Q: A tryptophan sits on a strand of the target, beside a helical face rich in phenylalanine and methionine. What is this protein, and what is the starting binder?

A: The target is a putative pterin-4-alpha-carbinolamine dehydratase from Gammaproteobacteria, and the binder is a 65-residue minibinder with three helices. All the structures and outcomes here come from computation, not measurement.

Target: MNTLSLEPFFQQHPDWRMKAGKLHREYHFKDFVQAFGFMTQVAMLSERANHHPDWTNSYNKVTINLTSHDVQTVTGKDIALAIAIEQVWSNYK

Starting binder: GDLAPDGRPTSRRLIRIAKRHLREFRESSEPEALMYRFGREMSELARRAAVSKPETIDMNELFRQ

Predicted complex (target, then binder):
Amino acid sequence: MNTLSLEPFFQQHPDWRMKAGKLHREYHFKDFVQAFGFMTQVAMLSERANHHPDWTNSYNKVTINLTSHDVQTVTGKDIALAIAIEQVWSNYK
Amino acid sequence: GDLAPDGRPTSRRLIRIAKRHLREFRESSEPEALMYRFGREMSELARRAAVSKPETIDMNELFRQ
């Protein structure tokens, strides 16, 4: 039963998009210092949710890709984590 | 390992402290306040470590263990 609608999420969070079947966003920070702090906060959210992103970092850029590997698609867990990450990001804008 | 010869934190120390914060966060009854504080502390530690060209930090290490 995979009838998840992503349209409301994308309307609320237009910087996210589907890329290669995953929920995808790039974040750009002032410097590495802010990017590192952000990533440690996202790591905390991920551990609490027991749901972890595929991510990369290059200095001030953080790239996040979310999917649920057990079912090989985006699920509500990915949406919930993306929303939580957006809340953390709001402190860095 | 945890300090460079000039006394600044190494990337190993950054990751080790971040892992400690993850453990404390997991058990916290006030997770939002801790997450904000720990993020600020980790940024400050990274600032102290970035005196020269920083090595690449593998952030996936946070999820190992």
């Amino acid at each position: 039963m995979n009838t998840l609608s992503l349209e409301p999420f994308f309307q609320q969070h237009p910087d996210w998009r589907m890329k290669a079947g995953k929920l995808h966003r790039e974040y750009h920070f002032k410097d590495f210092v802010q990017a590192f702090g952000f990533m440690t906060q996202v790591a905390m959210l991920s551990e609490r949710a027991n749901h972890h992103p595929d991510w990369t970092n290059s200095y001030n850029k953080v790239t996040i890709n979310l999917t649920s590997h057990d079912v090989q698609t985006v699920t509500g867990k990915d949406i919930a984590l993306a929303i939580a990450i957006e809340q953390v990001w709001s402190n860095y804008k | 390992g945890d300090l460079a010869p000039d006394g600044r934190p190494t990337s190993r120390r950054l990751i080790r402290i971040a892992k400690r914060h993850l453990r404390e966060f997991r058990e916290s009854s006030e997770p939002e306040a801790l997450m904000y504080r720990f993020g600020r502390e980790m940024s400050e530690l990274a600032r102290r470590a970035a005196v020269s060209k920083p090595e690449t930090i593998d952030m996936n290490e946070l999820f190992r263990q």

Q: What does the first trial, H21W in the binder's first helix, do?

A: It ranks far worse than the starting design, our initial baseline. Histidine and tryptophan both only graze target M44, so the contacts don't explain the drop.

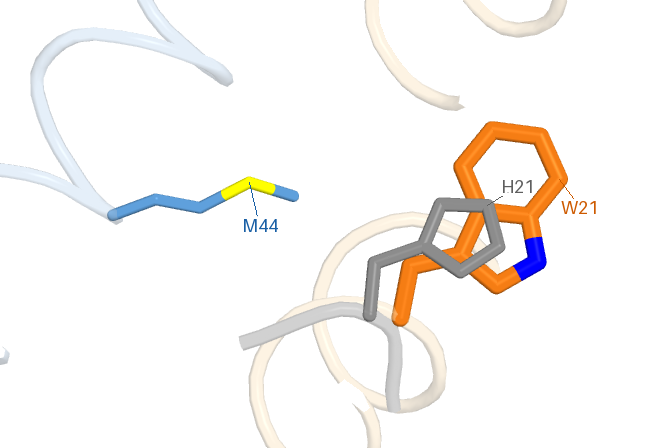
H21W beside target M44, with the old side chain gray, the new one orange and target residues blue. Only one of the repeated predictions is pictured each time, with dashes for its possible hydrogen bonds; the discussion ignores those that don't recur across predictions.

Q: What about E30G, F38Y and T56I together?

A: They rank better and become the baseline. In the loop after the first helix, G30 makes a backbone hydrogen bond to target R48, where glutamate had no steady contact. Binder E32 gains a salt bridge to that arginine, while binder M35 loses its backbone hydrogen bond to target Q41. Y38 rests on target M44 as phenylalanine did, and I56 makes no lasting contact. No substitution can be credited alone.

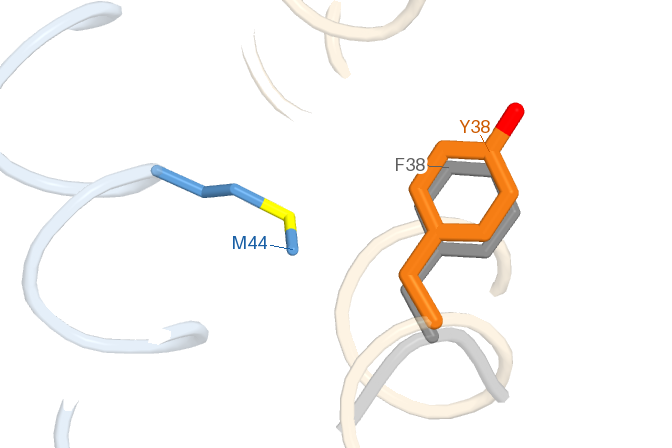
F38Y with target M44.

Q: How does A18S, in the first helix, fare?

A: It brings a large predicted loss. Alanine brushes target T40, and serine brushes F36 too. Farther away, binder I57 and M59 gain backbone hydrogen bonds to the target strand but leave target F32 and F36, respectively. A hydroxyl may be unwelcome beside this nonpolar patch.

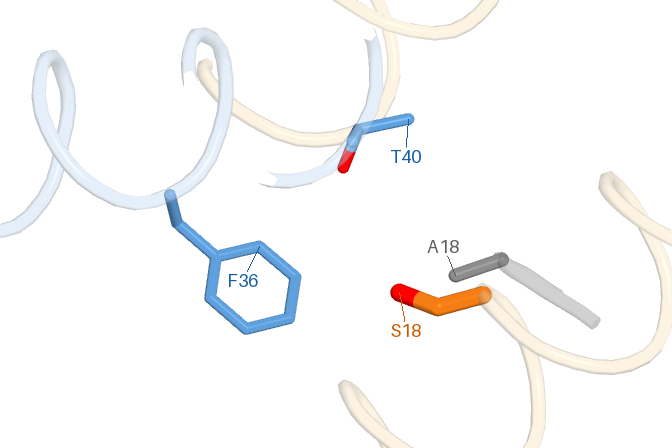
A18S with target F36 and T40.

Q: And M35E, V51F and F63L?

A: The variant ranks far lower, with no reliable placement on the target. In the baseline, M35 lies against target Q41, M44, L45 and V88, V51 against F32, and F63 against A43, S46, H52, P53 and W55. Any of these nonpolar contacts could be the one that matters.

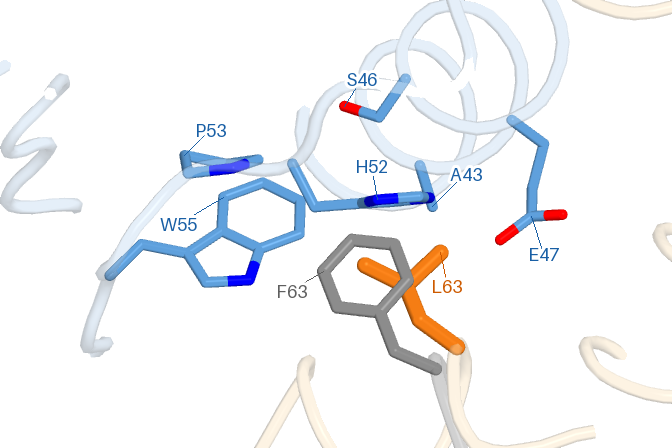
F63L with target A43, S46, E47, H52, P53 and W55.

Q: What happens with M42I, R47Q and M59Q?

A: They come out far behind in the prediction. In the second helix, I42 keeps target F36 and T40, but Q47 hardly reaches V33, which arginine lay against. In the third, Q59 hydrogen-bonds to the backbone of target W55 yet gives up F36 and M39. Lost nonpolar packing is a plausible cause, though the substitutions aren't separated.

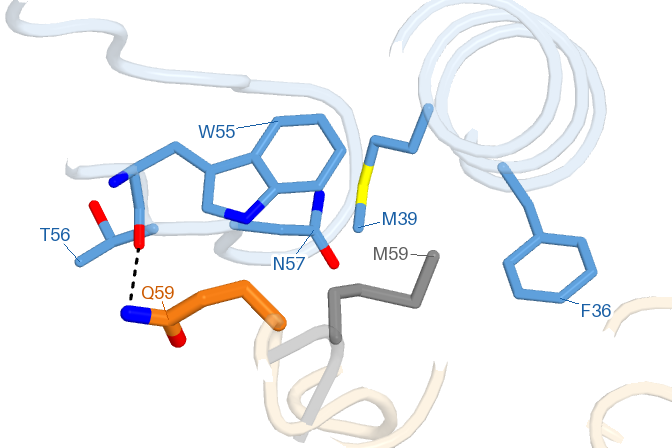
M59Q with target F36, M39, W55, T56 and N57.

Q: What does A46I do in the second helix?

A: It ranks far worse. Alanine touches target V33, whereas isoleucine reaches F32 and F36 as well. More contact need not mean a better fit: the branched side chain may crowd a tight spot, and it suits a helix less than alanine does.

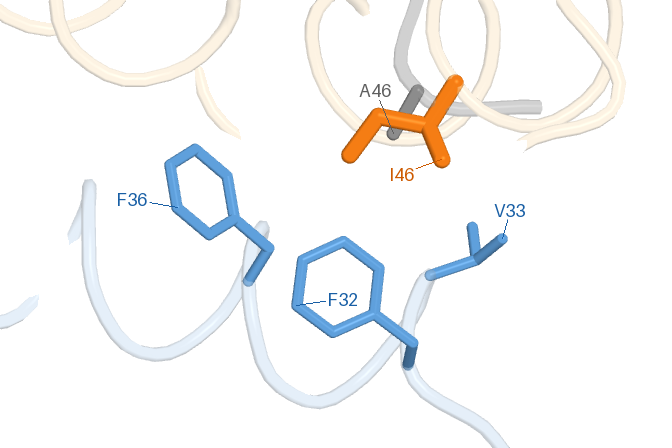
A46I with target F32, V33 and F36.

Q: How about F25L, M35F and Y36Q?

A: The predicted loss is large. L25 keeps target M44 but no longer reaches R48. F35 also keeps only M44, giving up Q41, L45 and V88, and Q36 loses the tyrosine's light contacts. The hydrogen bonds from binder G30 and S43 vanish too, suggesting that the combination unsettles the fit more widely.

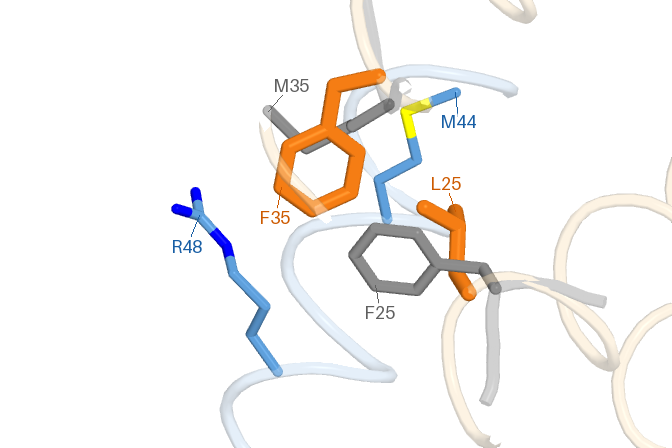
M35F and F25L with target M44 and R48, the old binder laid onto the new pose.

Q: What does F63V do in the third helix?

A: It ranks lower. Valine still meets target A43, H52 and W55 but falls short of S46 and P53. The phenyl ring probably fills this pocket beside the tryptophan more completely.

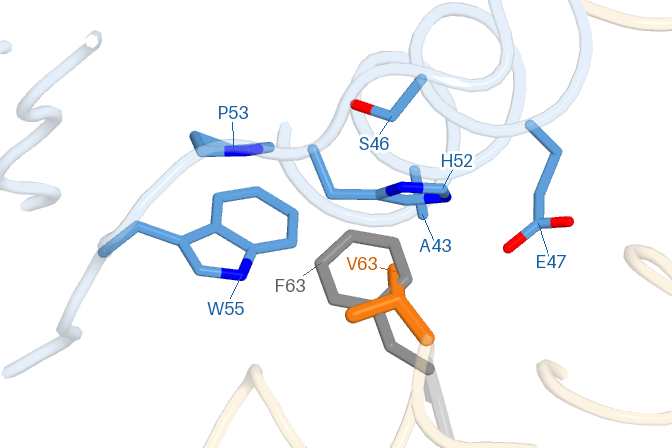
F63V with target A43, S46, E47, H52, P53 and W55.

Q: And M35K, in the second helix?

A: It comes out behind in the prediction. Lysine follows methionine along target Q41, M44 and L45 but misses V88, and the salt bridge from binder E32 to target R48 disappears. A positive charge may sit poorly on a largely nonpolar surface near an arginine.

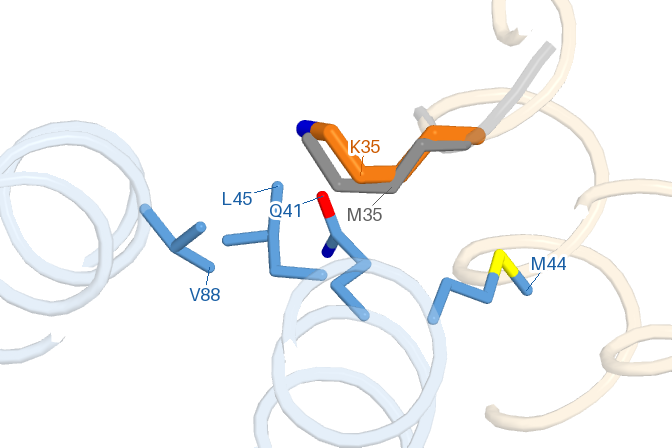
M35K with target Q41, M44, L45 and V88.

Q: What comes of L14R in the first helix?

A: It ranks far lower. Arginine keeps leucine's contact with target F36 and adds F32, while binder M59 loses F36. The likely cost is a charged group with no compensating partner in an aromatic patch.

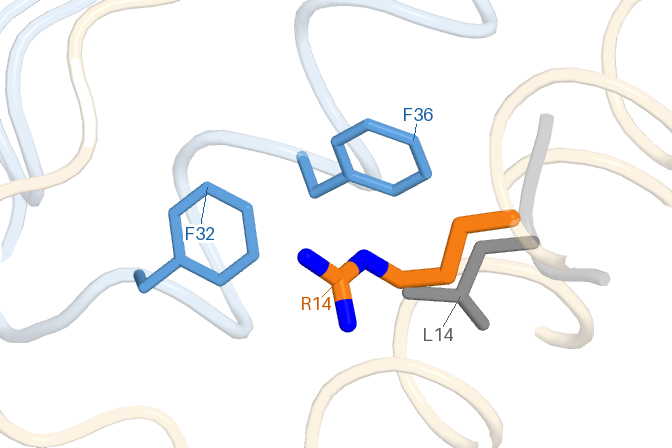
L14R with target F32 and F36.

Q: What does S43K do in the second helix?

A: It gives a predicted gain and is carried forward. Serine's hydrogen bond to the backbone of target V33 gives way to lysine lying along V33, Q34, G37 and Y92. Binder M35 also recovers its backbone hydrogen bond to target Q41. The broader packing may help, as may lysine's greater liking for helices.

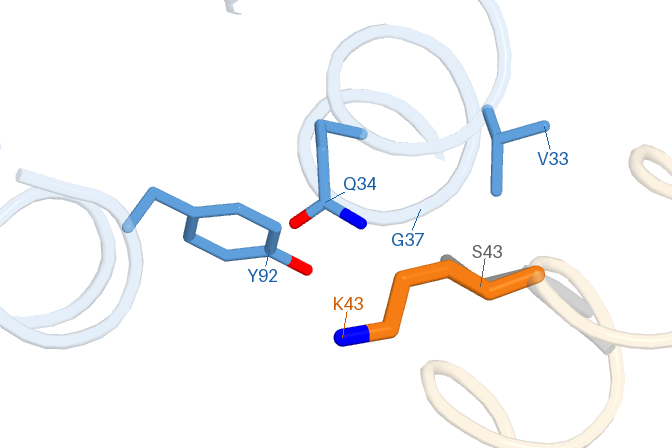
S43K with target V33, Q34, G37 and Y92.

Q: And M59L, in the third helix?

A: It ranks higher and joins the baseline. Leucine gives up target F36, keeps M39 and W55, and adds T56 and N57, with its backbone now hydrogen-bonded to W55. Binder N60 shifts its hydrogen bond to the W55 backbone, while binder M35 loses target V88 and its bond to Q41. Closer seating against the strand may account for the gain.

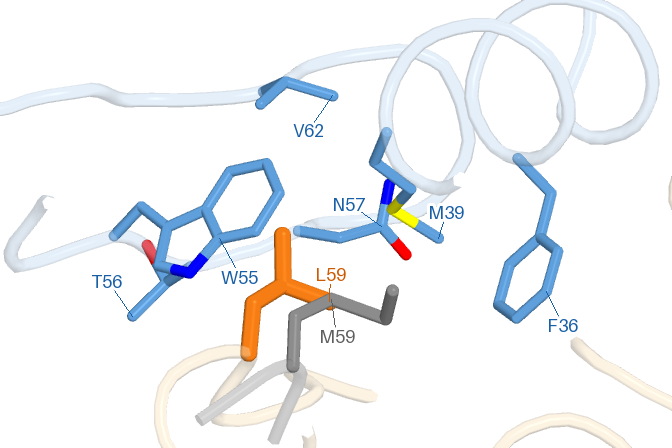
M59L with target F36, M39, W55, T56, N57 and V62.

Q: How do A18L, G39A and K43A fare?

A: They come out ahead in the prediction, and all are kept. L18 settles on target F36 and T40, where alanine had no stable contact. A39 meets target T40 and Q41, where glycine only skimmed the surface. Binder A43 loses most of lysine's packing, so that packing is evidently dispensable here. Filled gaps and a steadier helix could both contribute, but neither is isolated.

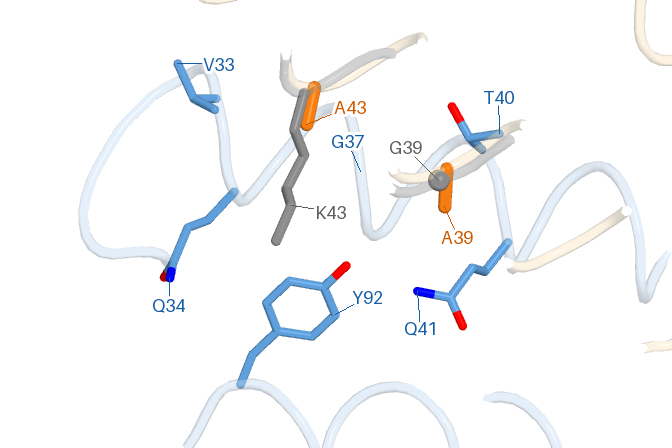
K43A and G39A with target V33, Q34, G37, T40, Q41 and Y92.

Q: What about R26L, E32H and F63L?

A: They rank far worse, and the prediction finds no convincing binding position. The substitutions remove the charges behind the salt bridges from binder R26 to target E47 and from binder E32 to target R48, as well as the ring beside target W55. The damage can't be divided among them.

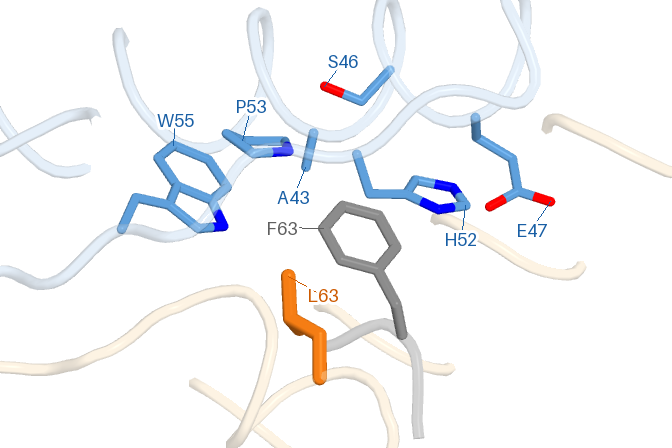
F63L with target A43, S46, E47, H52, P53 and W55, the variant laid onto the earlier design's pose.

Q: What does L62F do in the third helix?

A: It brings a predicted loss. Leucine lightly touches target A43 and W55, whereas phenylalanine presses on F36 and W55. Binder N60 loses a hydrogen bond to target D54, so the larger ring may nudge this helix out of place.

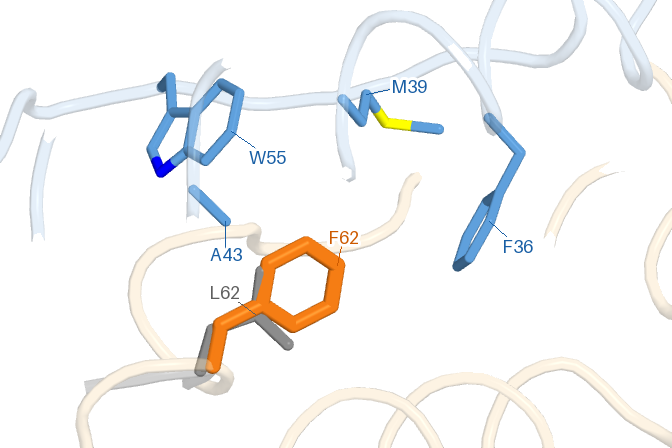
L62F with target F36, M39, A43 and W55.

Q: And L22W, K53L and N60M?

A: The variant comes out far behind in the prediction, without a dependable pose. In the baseline, L22 sits on target A43 and M44, K53 lies on Y59 with a backbone hydrogen bond to S58, and N60 hydrogen-bonds to D54 and the W55 backbone. Tryptophan could be too bulky, and methionine lacks asparagine's amide, but either explanation is tentative.

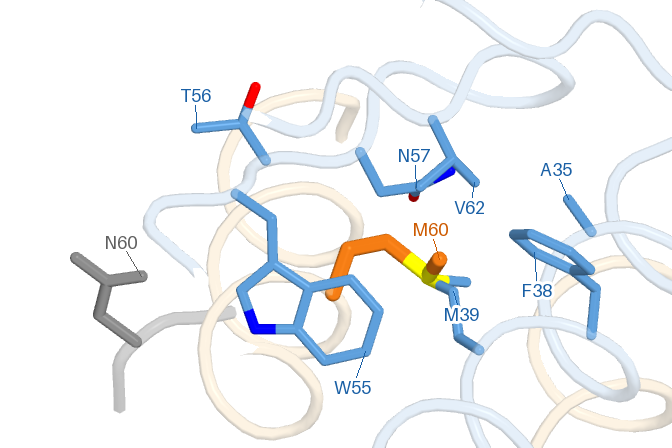
N60M with target A35, F38, M39, W55, T56, N57 and V62, the variant laid onto the earlier design's pose.

Q: What happens with Y38F, I56T and L59M?

A: The ranking is about level, so the baseline stays. All three restore starting residues. Binder F38 still rests on target M44, and binder T56 only grazes the strand. M59 keeps leucine's contacts, including the backbone bonds to target W55, and adds F36. Those bonds therefore don't require leucine, and either set of residues seems acceptable here.

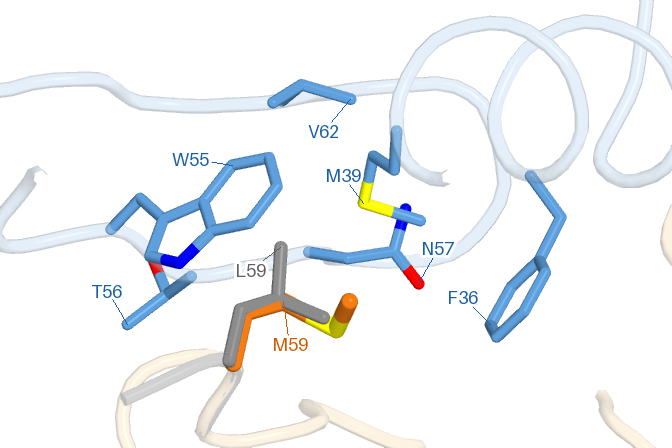
L59M with target F36, M39, W55, T56, N57 and V62.

Q: Which design is best overall?

A: The one carrying A18L, E30G, F38Y, G39A, S43A, T56I and M59L. It ranks far better than the start, and its interface is confidently predicted.

Final binder: GDLAPDGRPTSRRLIRILKRHLREFRESSGPEALMYRYAREMAELARRAAVSKPEIIDLNELFRQ

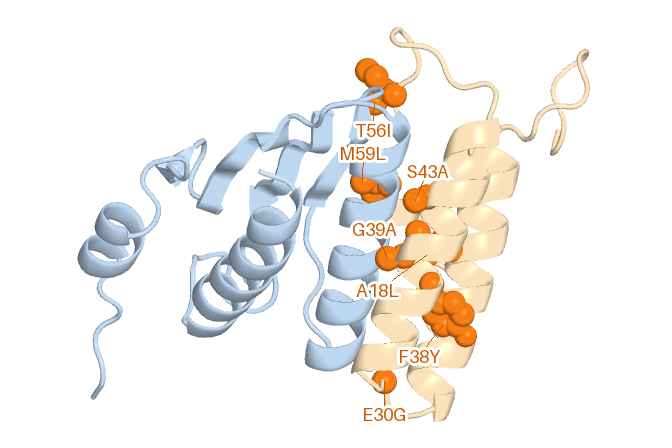
The whole final complex, with the target pale blue, the binder pale orange and side chains that differ from the start as orange spheres.

Q: What does this target want from a binder?

A: The predictions favor nonpolar side chains of well-matched size across its helical face. Binder L14, L18 and M42 cover target F36, with small A46 alongside, while L22, F25, M35 and an aromatic residue at 38 surround target M44. Near target W55, they favor phenylalanine at binder position 63 and leucine or methionine at 59.

Polar contacts border this core in the best design: binder R26 pairs with target E47, G30 and E32 engage target R48, and K53, I57, L59 and N60 hydrogen-bond along the target strand and its end. Their individual worth is less certain.

The predictions disfavor positive charge at binder positions 14 and 35, serine at 18, a smaller side chain at 63, and the added bulk of tryptophan at 21, isoleucine at 46 or phenylalanine at 62.